Antibody Fv variants against the ABM domain of NECAB2

The site posed a mixed chemical problem: across its helices, loops and a strand, hydrophobic side chains lay among charged groups and exposed backbone, so a binder had to cover the greasy parts without burying polar groups unpaired. The target was the ABM domain of human N-terminal EF-hand calcium-binding protein 2 (NECAB2). However plausible, the structures and binding effects described here were computed, not measured.

Target sequence: QLVRQEMAVCPEQLSEFLDSLRQYLRGTTGVRNCFHITAVRLSDGFTFVIYEFWETEEAWKRHLQSPLCKAFRHVKVDTLSQPEALSRIL

Starting Fv: VH: QVQLQESGPGLVKPSETLSLTCTVSGFSYKLNRMHWVRQAPGKGLEWLGVIYLRGNRYYNTPFTSRLTISVDTSKNQFSLKLSSVTAADTAVYYCARPDMAGDMHWGQGTLVTVSS VL: EIVLTQSPDFQSVTPKEKVTITCRASQSVFYNLHWYQQKPDQSPKLLIKHMFERASGIPSRFSGSGSGTDFTLTINSLEAEDAATYYCQQSWKYPYTFGQGTKLEIK

Numbering is sequential along each chain and follows no antibody scheme. Binder residues are marked heavy or light, and all others belong to the target. Each design was compared with the parent sequence, meaning the best one up to that point.

The first design carried light F30N/F52Q and, honestly, looked like a step backward in the prediction. Light F30, in CDR-L1, had rested on S87, and light F52, in CDR-L2, had covered W60, K61 and L64. The mutant could not be placed reliably on the target. Small amides probably substituted poorly for the rings, though neither replacement could be blamed alone.

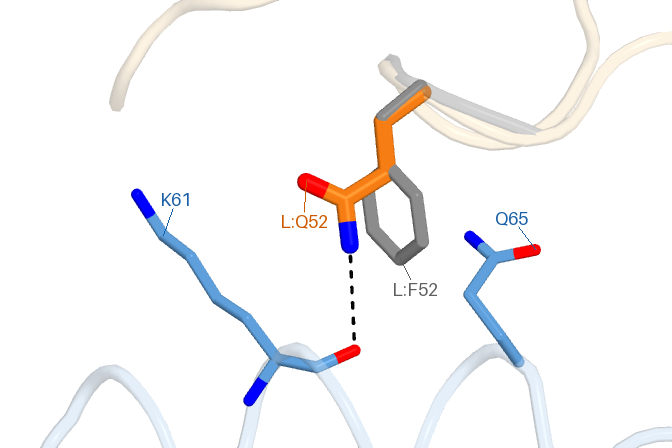
Light F52Q near target K61 and Q65, with the old binder laid onto the new pose, the old side chain gray, the new one orange and the target residues blue. These views use one predicted model apiece and draw its polar contacts as dashes; the discussion ignores those that don't recur across predictions.

Predicted binding by the light N32M/E53W variant trailed that of the parent sequence. Light N32, in CDR-L1, had hydrogen-bonded to the L86 backbone, and light E53, in CDR-L2, had formed a salt bridge with R73. No trustworthy pose emerged, but methionine lacks the amide and tryptophan the charge, so either loss could have mattered.

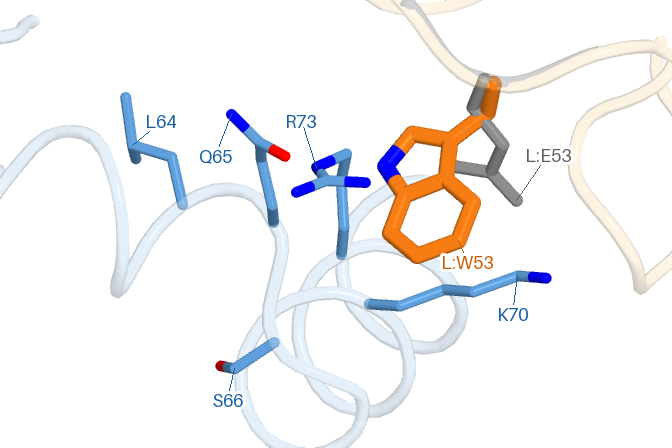
Light E53W with target L64, Q65, S66, K70 and R73, the old binder overlaid on the new pose.

In the heavy N32M/light Y31W variant, modelled recognition of the target was poorer than in the parent sequence. Heavy N32, in CDR-H1, had only grazed C10, V77, D78 and L80. Light Y31, in CDR-L1, had lain against W60, L86 and R88 while hydrogen-bonding to Q1 and E57. The bulkier indole may not have fitted there, but the new pose was uncertain and the two effects were inseparable.

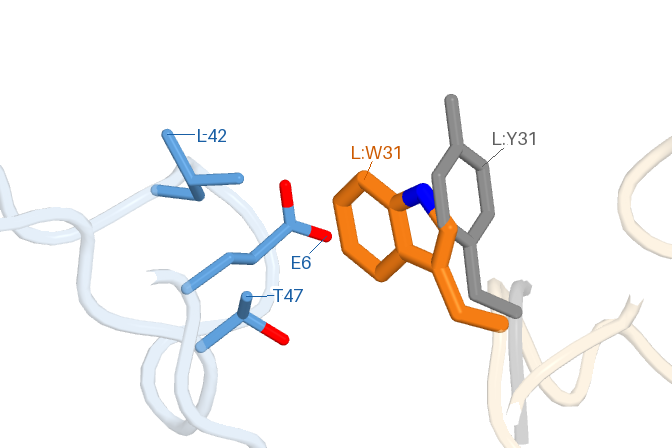
Light Y31W with target E6, L42 and T47, the old binder overlaid on the new pose.

With heavy A101R/light W92H in place, the binder was predicted to outperform the parent sequence by a wide margin. In CDR-H3, heavy A101 had scarcely reached R73 and H74, whereas the arginine lay against H74 and hydrogen-bonded to it through its own backbone. In CDR-L3, light W92 had rested on A85, whereas the histidine only brushed P83, E84 and L86.

The whole pose shifted. Heavy N56 gained a hydrogen bond to the S81 backbone, light F30 reached L86 and light Y31 reached L64. Light K49 no longer sat near the like-charged R73, although light N32 lost its bond to L86. The benefit plausibly came from this reseating, with no way to divide the credit, and both replacements were carried forward.

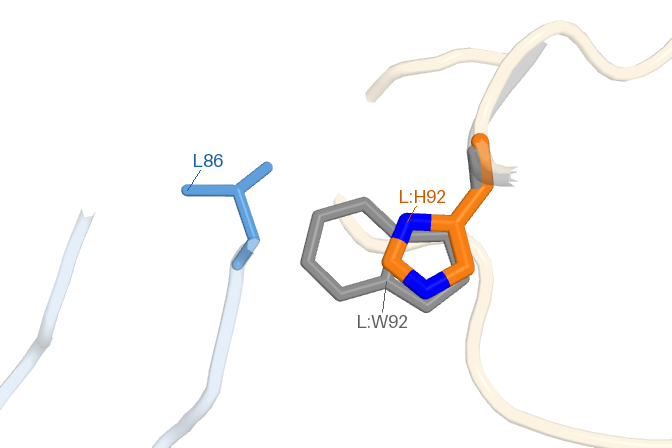
Light W92H beside target L86, the old binder overlaid on the new pose.

Judged against this new parent sequence, heavy L31G conferred improved predicted binding and was kept. The CDR-H1 leucine had made no lasting contact, and the glycine merely skimmed D78. Next door, however, heavy N32 gained a hydrogen bond to the L80 backbone, while heavy K30 lost a salt bridge with E16. Glycine may have let the loop adopt a more suitable conformation.

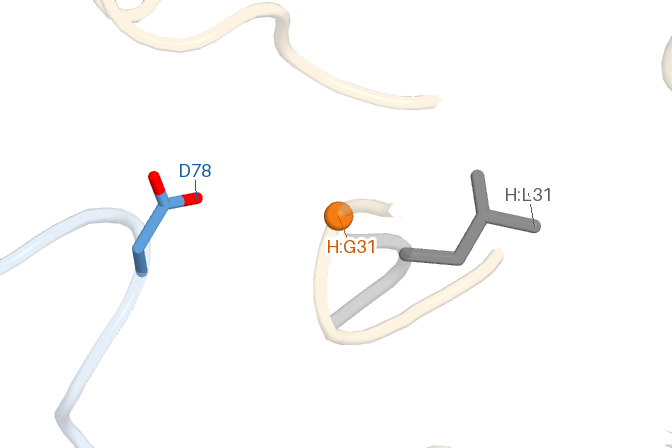
Heavy L31G beside target D78.

The heavy Y52H mutant, frankly, looked like a large step backward in the model. This CDR-H2 tyrosine had leaned on S81, and with histidine the complex had no dependable arrangement. The smaller, more polar ring may have supported the interface less well, but that modest contact hardly explained so large a loss.

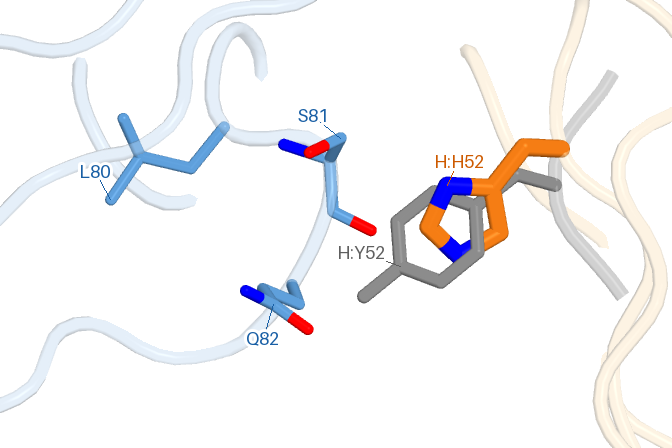
Heavy Y52H near target L80, S81 and Q82.

Computed binding by the heavy G102L/light F30I variant fell short of the parent sequence. In CDR-H3, heavy G102 had hardly met V77, while the leucine pressed on both V77 and R73. Light F30 had covered L86, S87 and R88, and the isoleucine exchanged R88 for W60. Among other rearrangements, heavy P98 lost contact with V77, so the added bulk may have displaced existing packing.

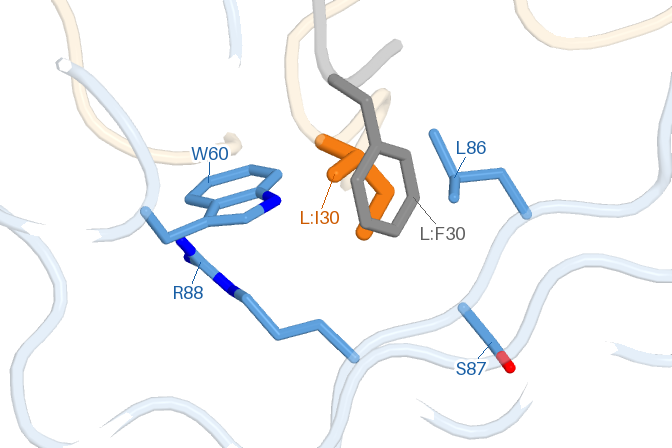
Light F30I with target W60, L86, S87 and R88.

In the light Y31K variant, predicted recognition was far poorer than in the parent sequence. The tyrosine had nestled among W60, L64, R73 and L86, and the lysine design found no convincing placement. This single replacement suggested that the patch needed a broad, uncharged ring, and that a positive charge near R73 was unwelcome.

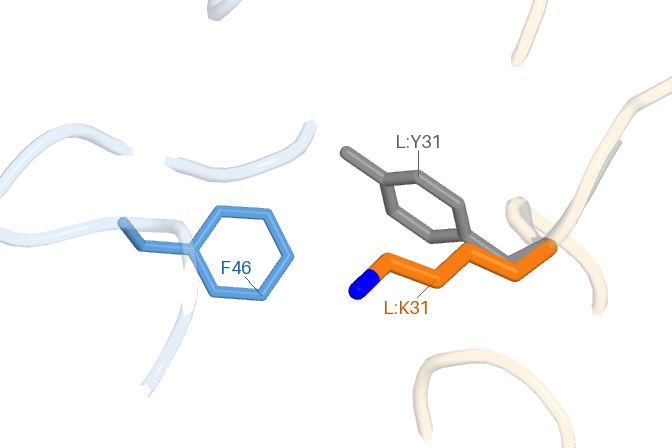
Light Y31K with target F46, the old binder overlaid on the new pose.

With light Y94L in place, the binder underperformed the parent sequence in the calculation. Both side chains at this CDR-L3 position sat against P83, so the local contact did not explain the result. Aromatic rings do stack well on proline, and leucine may have been a poorer partner. Farther away, heavy N32 traded its bond to L80 for bonds to Q13 and D78, and heavy N56 lost its bond to S81.

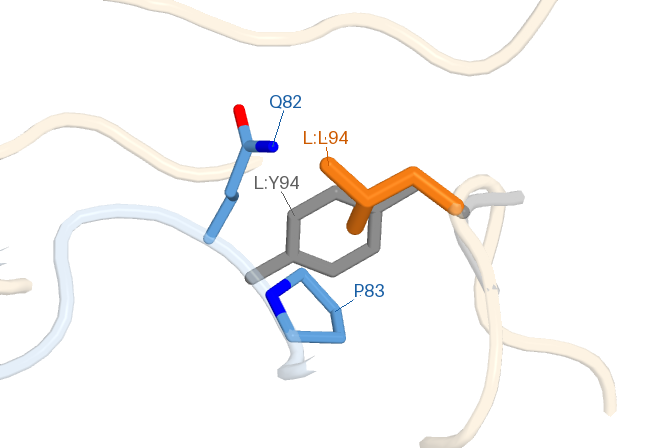
Light Y94L beside target Q82 and P83.

Judged against the parent sequence, heavy Y52W/M100R diminished predicted binding. The tryptophan kept the tyrosine's contact with S81 and added Q82. In CDR-H3, the arginine remained as loosely engaged around H74 and D78 as the methionine had been. Despite some gains elsewhere, hydrogen bonds from heavy N56 to S81, heavy Y58 to Q82 and heavy R101 to H74 disappeared, perhaps because one or both replacements disturbed their neighbors.

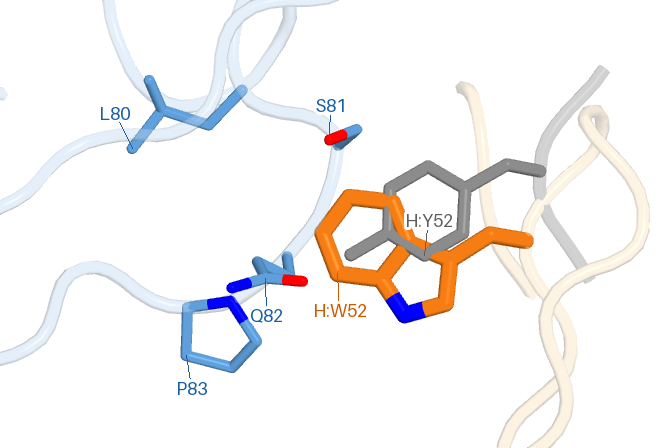
Heavy Y52W with target L80, S81, Q82 and P83.

The heavy N32I/R54I mutant looked like an improvement in the prediction, though honestly a slight one. Heavy N32 had hydrogen-bonded to the backbone of D78 and L80. Its successor lay against Q13, D78 and T79, bonding to D78 through its own backbone. In CDR-H2, heavy R54 had stretched along C10, P11 and E12, whereas the isoleucine only grazed C10 and S81. These trades offered no clear cause for the gain, and the pair entered the parent sequence together.

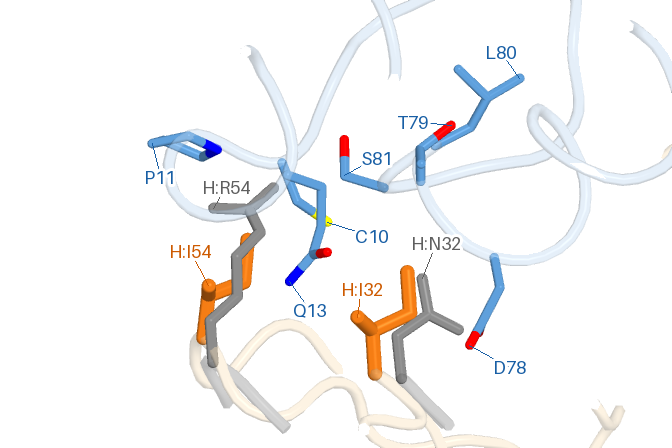
Heavy N32I/R54I with target C10, P11, Q13, D78, T79, L80 and S81.

Expected binding by the heavy Y58F/light F30Y variant resembled that of the parent sequence, which was retained. Without its hydroxyl, heavy position 58 in CDR-H2 lost the hydrogen bond to Q82 and made only glancing contact. Light Y30 preserved the ring's contacts with L86 and S87, reached R88 and bonded to its backbone. The changes may have cancelled, or both may have mattered little.

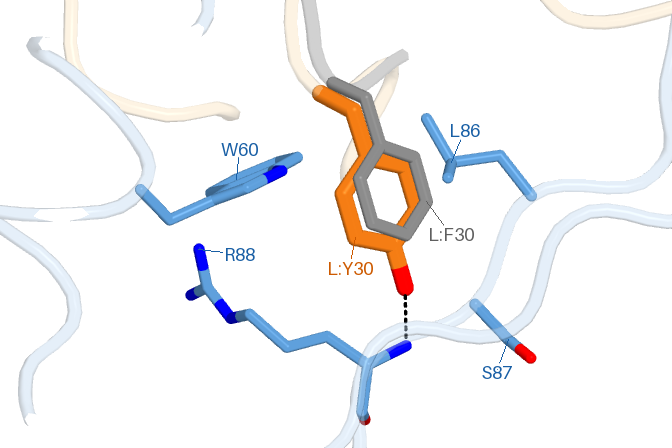
Light F30Y with target W60, L86, S87 and R88.

In the heavy I32N variant, computed recognition was about equal to that of the parent sequence, and the reversion was not kept. Asparagine gave up the isoleucine's packing against Q13 and T79 but recovered hydrogen bonds to the D78 and L80 backbone. Either chemistry apparently served. That hinted at a role for heavy R54I in the earlier gain, but the margin had been too small to be sure.

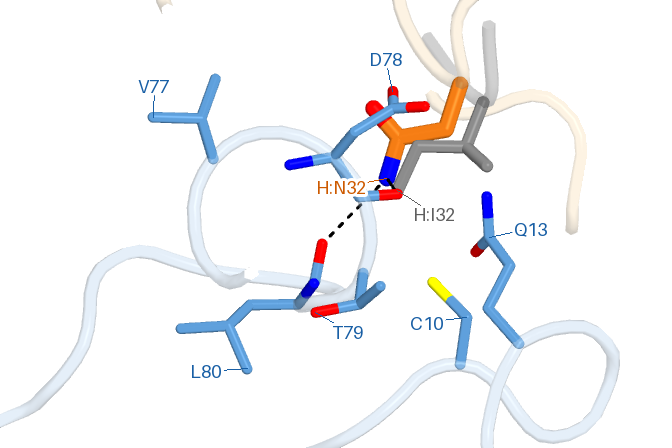
Heavy I32N with target C10, Q13, V77, D78, T79 and L80.

With heavy K30T/I32N in place, the binder roughly matched the parent sequence in the model, so neither replacement was adopted. Asparagine again exchanged packing for bonds to the D78 and L80 backbone. Neither lysine nor threonine at heavy position 30, in CDR-H1, held a persistent contact, consistent with a tolerant position in this pose.

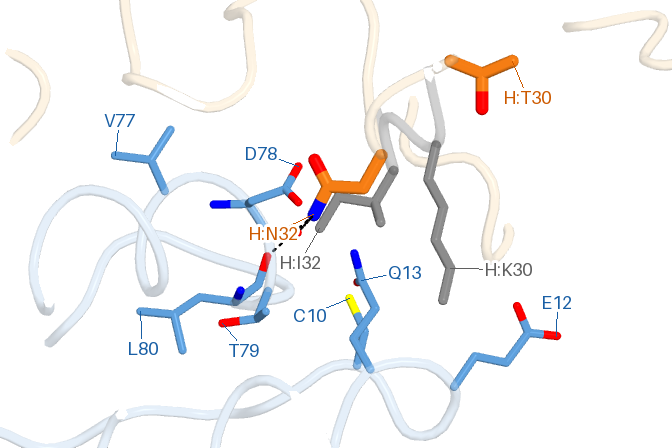
Heavy K30T/I32N with target C10, E12, Q13, V77, D78, T79 and L80.

Judged against the parent sequence, light F52S conferred weaker predicted binding. The phenylalanine had covered L64 and Q65, while serine scarcely reached Q65. New contacts from light S67 to K61 and light F30 to R88 apparently did not make up for uncovering that helical surface.

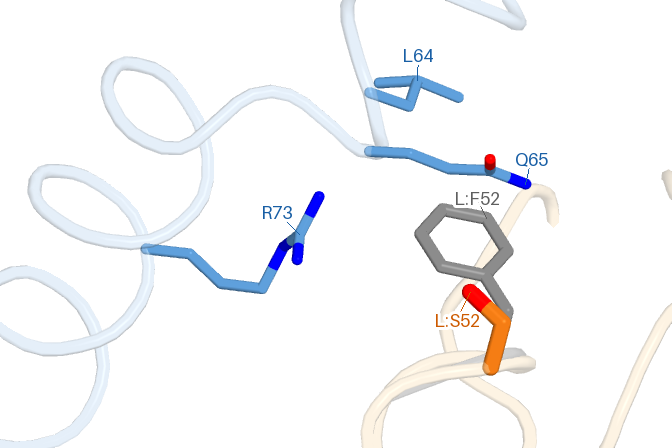
Light F52S near target L64, Q65 and R73.

The best design overall carried heavy L31G/N32I/R54I/A101R and light W92H. It had a confidently modelled interface and was predicted to bind far better than the start.

Final Fv: VH: QVQLQESGPGLVKPSETLSLTCTVSGFSYKGIRMHWVRQAPGKGLEWLGVIYLIGNRYYNTPFTSRLTISVDTSKNQFSLKLSSVTAADTAVYYCARPDMRGDMHWGQGTLVTVSS VL: EIVLTQSPDFQSVTPKEKVTITCRASQSVFYNLHWYQQKPDQSPKLLIKHMFERASGIPSRFSGSGSGTDFTLTINSLEAEDAATYYCQQSHKYPYTFGQGTKLEIK

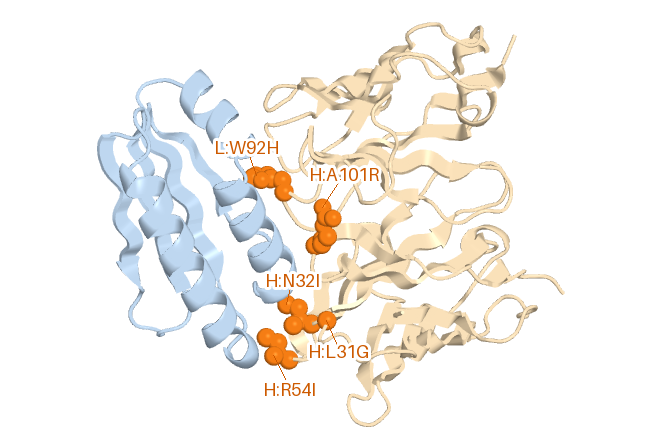
The whole final complex, with the target pale blue, the binder pale orange and side chains that differ from the start as orange spheres.

Taken together, the predictions favored well-fitted aromatic rings at the core of the interface. The clearest cases were light Y31 among W60, L64, R73 and L86, and heavy Y52 against S81, followed by light F52 on L64 and Q65 and light Y94 on P83. Light position 30 appeared to accept phenylalanine or tyrosine over L86 and S87. Around these, the favored pose paired light E53 with R73, bonded heavy R33 to the V77 backbone and set heavy P98 against V77, although none of those was tested alone.

The predictions also favored heavy R101 at H74 together with light H92, and glycine at heavy position 31, while heavy position 32 could take isoleucine or asparagine. They argued against exchanging the core rings for smaller or charged side chains, especially lysine at light position 31 and histidine at heavy position 52. Designs that enlarged either of those tyrosines to tryptophan also fared worse, though each carried a second replacement.